Designing a minibinder against a DjlA N-terminal domain protein

Our target is a co-chaperone DjlA N-terminal domain-containing protein from Planctomycetia, possibly just one domain of it. Every structure and binding effect here is inferred by computation, not observed.

Target sequence: MKPLDHLKNLVVMAAADGSLDEQEISLMMDRCYQLGLSEEDLEKAISFASSSDARLILPVDRTEQNQMLADLIRMMAADGKLLEVEKRLFALAAAKMGIDKIELDALIDQLVGKYP

Starting design: PPEKYKGMSPEERAVFQKLDELAEEVGGEPFKDIREEIEEKRDENKEHYKIAKRLQKKFKSGELKQ

The binder has 66 residues and three helices. On helix 1, Val15, Phe16 and Leu19 lie against the target's Lys87 to Ala94 stretch, while Lys18 and Asp20 form salt bridges with target Asp105 and Lys87. Phe31, in the following loop, and Ile34 and Ile38 of helix 2 meet hydrophobic side chains, including target Ala77, Leu111 and Leu27. Helix 3 covers target Ile25, Met29 and Ile46. Each mutant is built on the running best and compared with it.

Does Glu12Thr/Val26Ser/Arg42Lys sacrifice binding strength?

Result: No, predicted strength improves, and this becomes the running best. In helix 1, Thr12 keeps target Leu92 and adds Ala91, while Ser26 gives up valine's packing on target Ala77 and Gly80 to Leu82. Lys42, like the arginine, only grazes the target. Binder Pro30 and Phe31 gain contacts, so the loop may settle better, but no single mutation can take the credit.

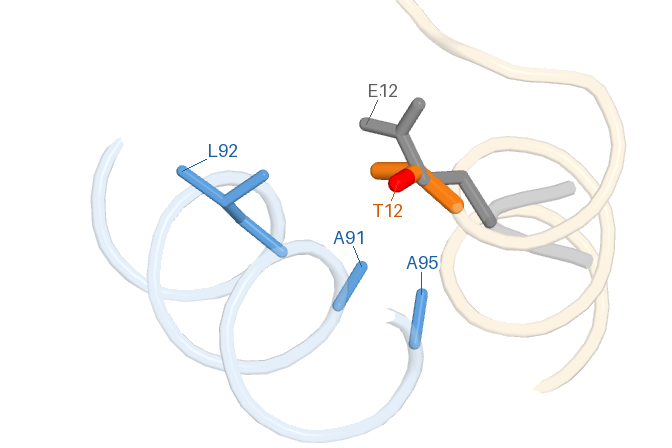
Glu12Thr near target Ala91, Leu92 and Ala95, with the old side chain gray, the new one orange and the target's residues blue. The close-ups each come from a single predicted structure, whose polar contacts are dashed; only those that persist from model to model count as bonds in the text.

Which direction does binding move with Lys42Tyr?

Result: Sharply downward, by prediction. The lysine in helix 2 merely brushed target Gln23, and with tyrosine the binder finds no reliable placement. A rigid ring may be hard to accommodate here, though there are no new contacts to check.

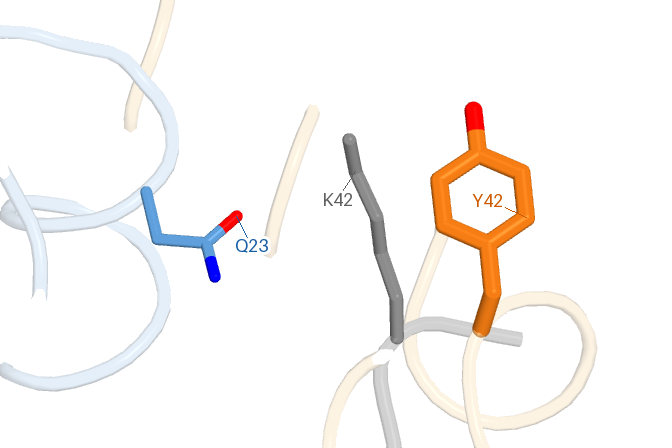
Lys42Tyr beside target Gln23, overlaid on the earlier design's pose.

Does Thr12Glu/Lys18Arg/Phe59Trp/Lys65Gln weaken the interaction between binder and target?

Result: No, the modelled interaction tightens, and all four mutations carry forward. The restored Glu12 touches target Leu92 and Ala95. Arg18 keeps the salt bridge to target Asp105 and adds Leu104. Trp59 in helix 3 holds target Leu20 and Ile46 but leaves Gly18 and Ser19, and Gln65 in the tail settles on target Ser50. Arginine's reach or tryptophan's broad ring could help, but neither is tested alone.

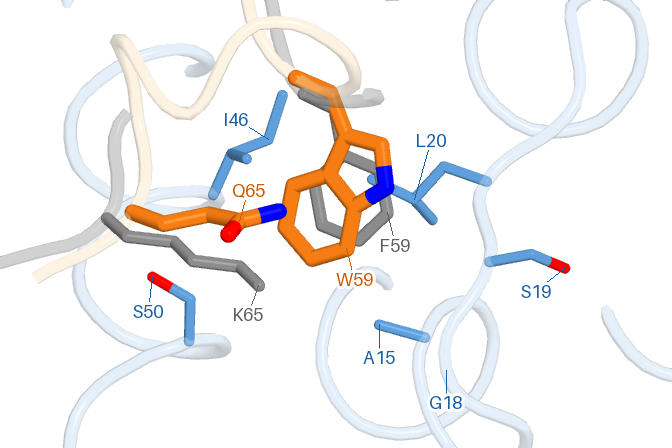
Phe59Trp and Lys65Gln with target Ala15, Gly18, Ser19, Leu20, Ile46 and Ser50.

Is strength sacrificed with Glu12Tyr/Lys42Gln/Leu64Met/Gln65Glu?

Result: Yes, computed strength falls. Tyr12 spreads onto target Arg88 and Ala91, Gln42 hydrogen-bonds to the backbone of target Gln23, and Met64 keeps leucine's contacts. However, Glu65 leaves target Ser50, and binder Lys4 and Met8 lose target Arg88. Perhaps the tyrosine displaces them.

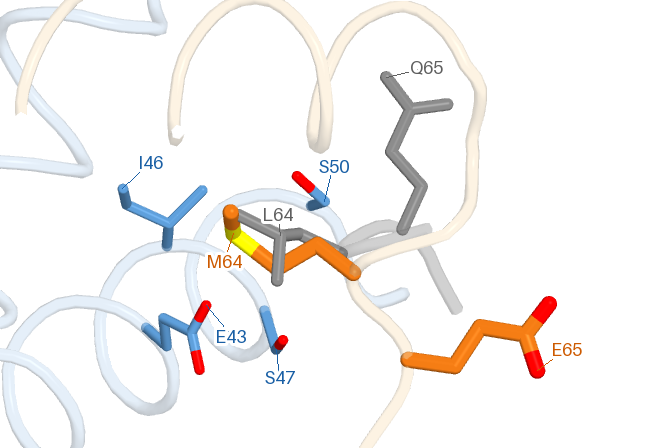
Leu64Met and Gln65Glu with target Glu43, Ile46, Ser47 and Ser50.

Which way does binding go with Lys6Trp/His48Val/Arg54Asn/Leu55Trp?

Result: Downward, in the prediction. Position 6 remains peripheral, and Trp55 adds target Ile46. But Val48 cannot make histidine's hydrogen bond to target Asp30, Asn54 drops the salt bridge to target Glu39, and binder Lys58 loses its bridge to target Glu43. Helix 3 seems to need its polar partners on this acidic surface.

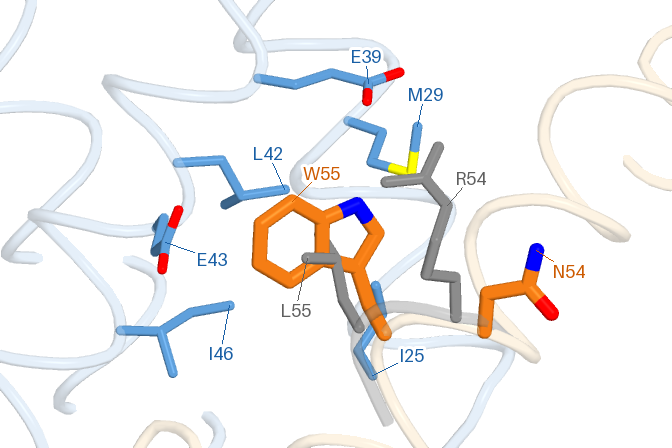
Leu55Trp and Arg54Asn with target Ile25, Met29, Glu39, Leu42, Glu43 and Ile46.

Does Phe31Ala/Ile34Leu/Trp59Thr/Gln66Val weaken the interaction?

Result: Yes, greatly, in the model, which yields no dependable complex. Phe31 had covered target Ile73, Met76, Ala77, Leu82 and Ile108, with Ile34 beside it on target Arg74 and Leu111. Trp59 and Gln66 had held the far end. Removing both large rings probably strips away too much hydrophobic packing.

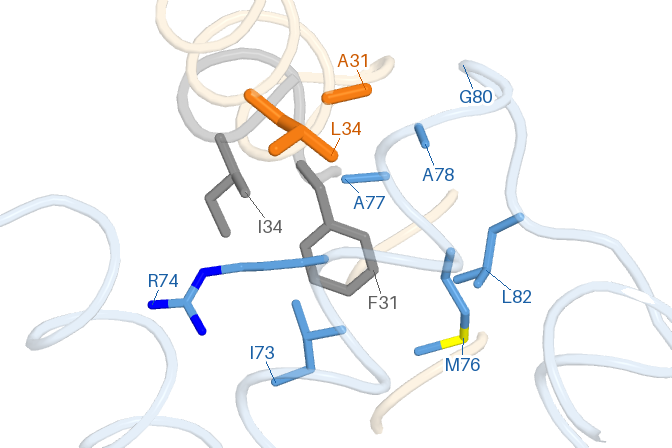
Ile34Leu and Phe31Ala overlaid on the earlier pose, with target Ile73, Arg74, Met76, Ala77, Ala78, Gly80 and Leu82.

Does Lys42Leu sacrifice binding strength?

Result: No, predicted strength improves, giving a new running best. Where lysine skimmed target Gln23, leucine rests on target Ser26, Leu27 and Asp30. Nearby, binder Glu37 gains hydrogen bonds to the backbone of target Gly113 and Lys114. As this is the only mutation, we can infer that a medium-sized aliphatic side chain suits the spot and may help seat helix 2.

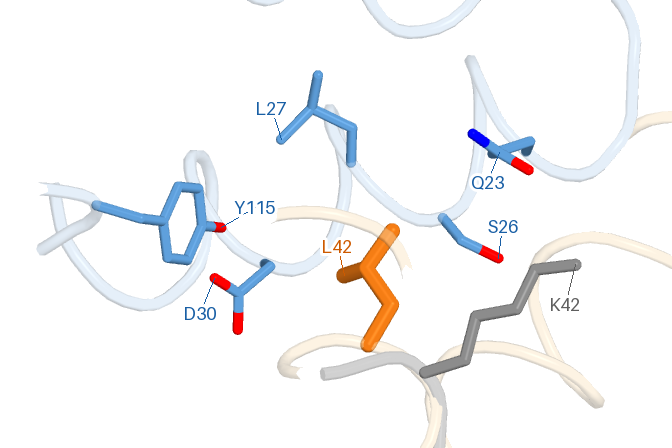
Lys42Leu with target Gln23, Ser26, Leu27, Asp30 and Tyr115.

Which direction does binding move with Phe31Val?

Result: Steeply downward, as computed. Of the hydrophobic patch under the ring, valine reaches only target Ala77, and binder Leu19 also loses target Leu82 and Leu104. Valine is hydrophobic too, so size and shape appear to be what matter.

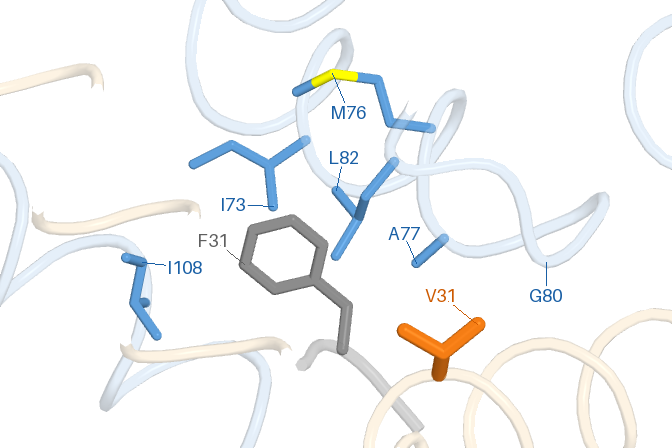
Phe31Val with target Ile73, Met76, Ala77, Gly80, Leu82 and Ile108.

Does Ala14Ser/Glu37Arg/Ala52Phe/Leu64Tyr weaken the interaction?

Result: Yes, the predicted interaction weakens. Ser14 hardly reaches the target, Phe52 trades target Ser26 for Glu22, and Tyr64 hydrogen-bonds to target Glu43. Arg37 bonds to the backbone of target Val112, replacing glutamate's hold on Gly113 to Tyr115. Binder Ile38 and Lys41 lose Tyr115 too. A carboxylate can accept hydrogen bonds from backbone amides and arginine cannot, which may explain the loss.

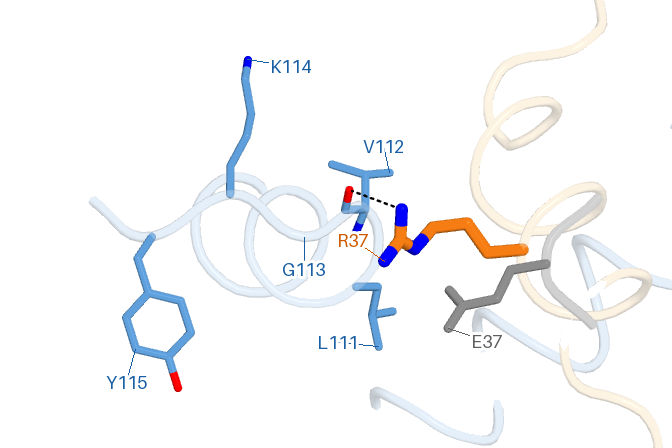
Glu37Arg with target Leu111 through Tyr115.

Does Ile38Tyr/His48Glu/Leu64Gly/Gln66His cost binding strength?

Result: Yes, a great deal of predicted strength is lost. Tyr38 keeps target Leu27 but loses Arg74 and Tyr115. Glu48 bonds to target Ser26 instead of Asp30, whose like charge may repel it. Gly64 and His66 let go of the target, including backbone hydrogen bonds to its Ser47 and Ser50. With several regions disturbed, we cannot assign the blame.

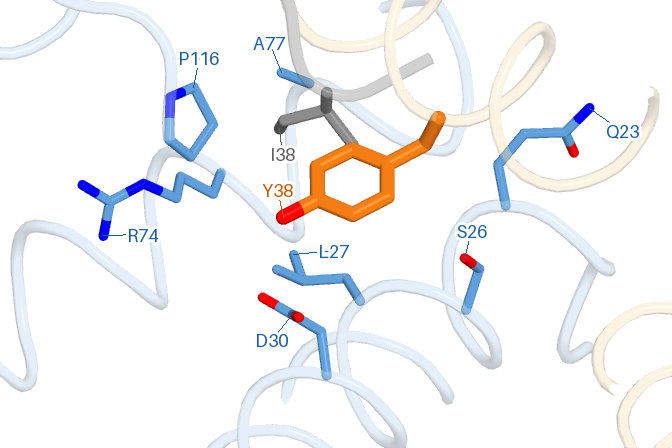
Ile38Tyr with target Gln23, Ser26, Leu27, Asp30, Arg74, Ala77 and Pro116.

Where does binding go with Leu22Ile/Lys41Leu/Ile51Lys?

Result: Downward, the model says. Position 22 stays marginal. Leu41 moves from target Tyr115 to Asp30, which binder Leu42 loses. Lys51 keeps target Met29 and exchanges packing on Glu39 for a hydrogen bond to Tyr33. That bond apparently fails to repay the disturbed packing.

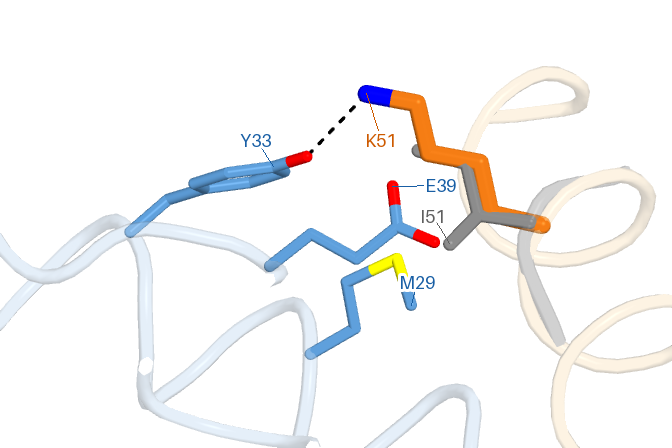
Ile51Lys with target Met29, Tyr33 and Glu39.

Does Glu12Ala/Ile34Tyr/Tyr49Met weaken the interaction?

Result: Yes, it is expected to weaken. Ala12 loses target Ala95, and position 49 remains at the fringe. Tyr34 adds target Val112 and a hydrogen bond to Arg74, yet binder Glu37 loses target Gly113. The larger ring may gain its contacts at a neighbour's expense.

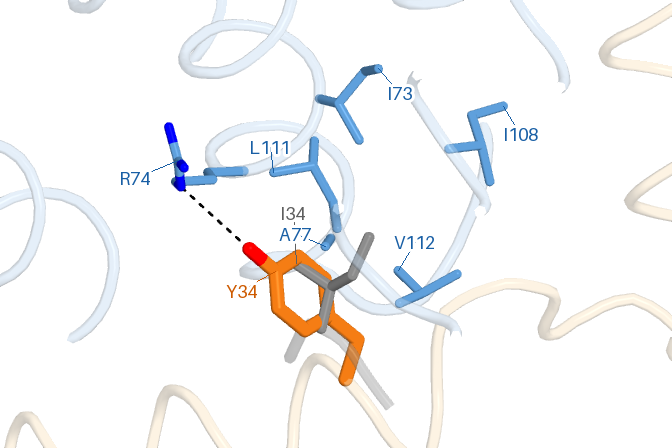
Ile34Tyr with target Ile73, Arg74, Ala77, Ile108, Leu111 and Val112.

Does Leu42Tyr sacrifice binding strength?

Result: Yes, computed strength drops. Tyrosine touches the same target Ser26, Leu27 and Asp30, so local contacts do not explain it. Farther off, binder Leu19 loses target Leu82 and Leu104, and Phe31 loses target Met76. The ring may shift the whole binder, which would also fit the earlier Lys42Tyr result.

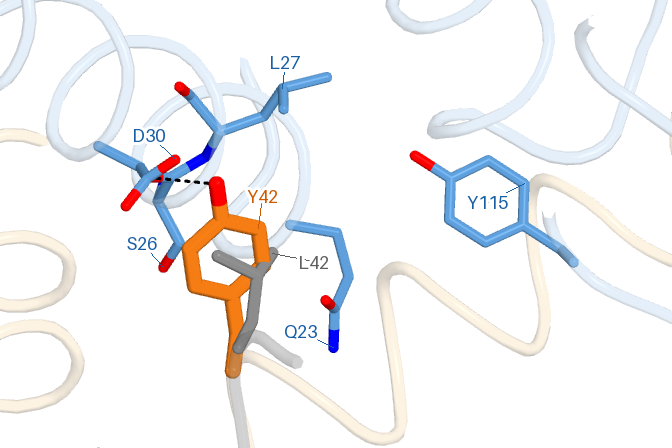
Leu42Tyr with target Gln23, Ser26, Leu27, Asp30 and Tyr115.

Which direction does binding move with Glu39Lys?

Result: Nowhere; the prediction stays about flat, and the running best keeps its glutamate. Either side chain at this helix 2 position only skims target Gln23, which is probably why reversing the charge matters little.

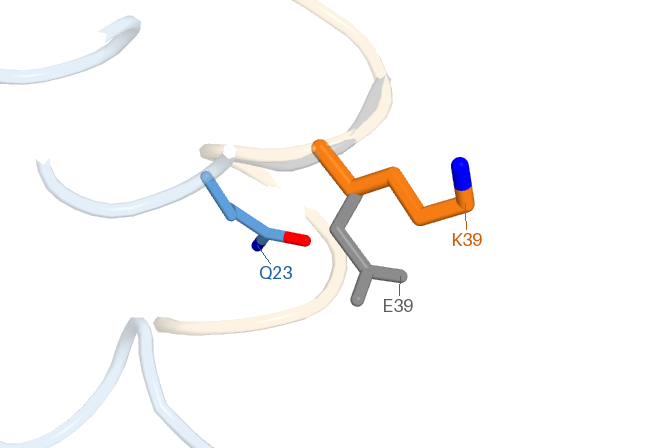
Glu39Lys beside target Gln23.

Does Asp33Glu/Arg35Met/Ile51Thr/Gln66Thr weaken the interaction?

Result: Yes, the modelled interaction loosens. Glu33 reaches target Val112, and Met35 adds target Gly80 to Ala77. Thr51 still meets target Met29 and Glu39, though with less hydrophobic surface. Thr66 loses target Ser47, Ser50 and Ser51, so the released tail is one plausible cause.

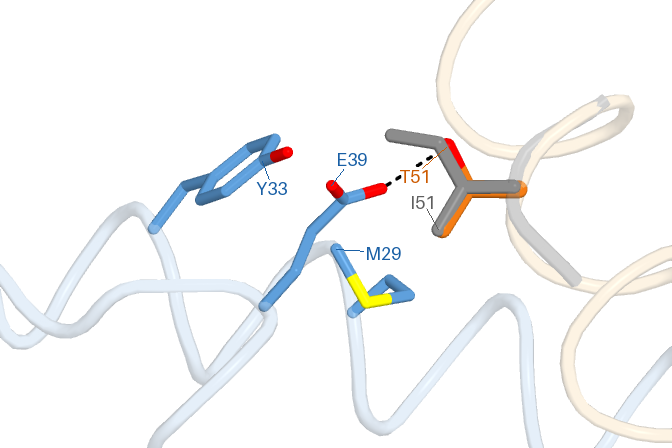
Ile51Thr with target Met29, Tyr33 and Glu39.

Does Glu29Leu/Phe31Leu/Ile34Ser/Ala52Gly give up binding strength?

Result: Yes, heavily by prediction, and no trustworthy pose emerges. Glu29 scarcely touched the target, but Phe31 and Ile34 covered the patch around target Ala77, and Ala52 sat on target Ile25 and Ser26. Smaller side chains likely leave gaps, and glycine may also destabilize helix 3.

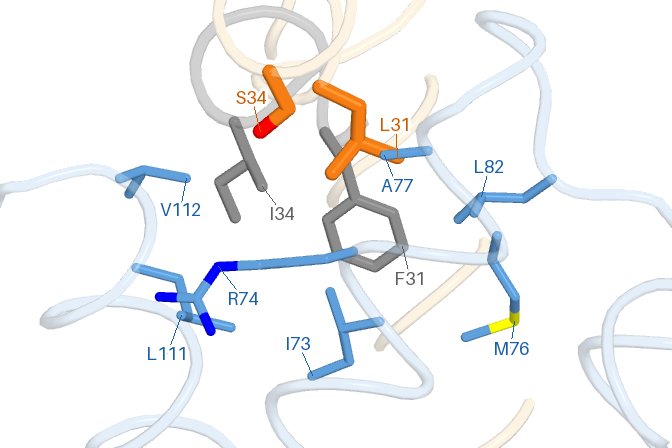
Phe31Leu and Ile34Ser overlaid on the earlier pose, with target Ile73, Arg74, Met76, Ala77, Leu82, Leu111 and Val112.

The overall best is the Lys42Leu mutant, which differs from the start by Lys18Arg/Val26Ser/Arg42Leu/Phe59Trp/Lys65Gln. It is predicted to bind far better, with a confidently modelled interface.

Final design: PPEKYKGMSPEERAVFQRLDELAEESGGEPFKDIREEIEEKLDENKEHYKIAKRLQKKWKSGELQQ

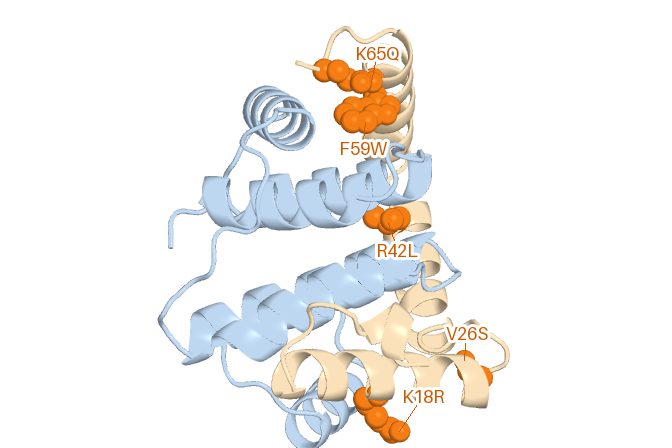
The whole final complex, target pale blue and binder pale orange, with side chains that differ from the start as orange spheres.

So what does this target want? The predictions favor a large aromatic ring at binder position 31, against target Ile73, Met76 and Leu82, and leucine at 42, against target Ser26, Leu27 and Asp30. Single mutations support both. Less directly, they favor aliphatic side chains at 34, 38, 51 and 55 and tryptophan at 59, alongside the hydrophobic Val15, Phe16 and Leu19, which were never varied.

Around this packing, the favored design has positive charges at binder 18, 54 and 58 for target Asp105, Glu39 and Glu43, and Asp20 for target Lys87. Its His48 bonds to target Asp30, Glu37 holds the target's C-terminal backbone, and Leu64, Gln65 and Gln66 lie along target Ile46 to Ser51. The predictions discourage shrinking position 31, placing tyrosine at 42, and trading those polar links or tail contacts for extra bulk elsewhere.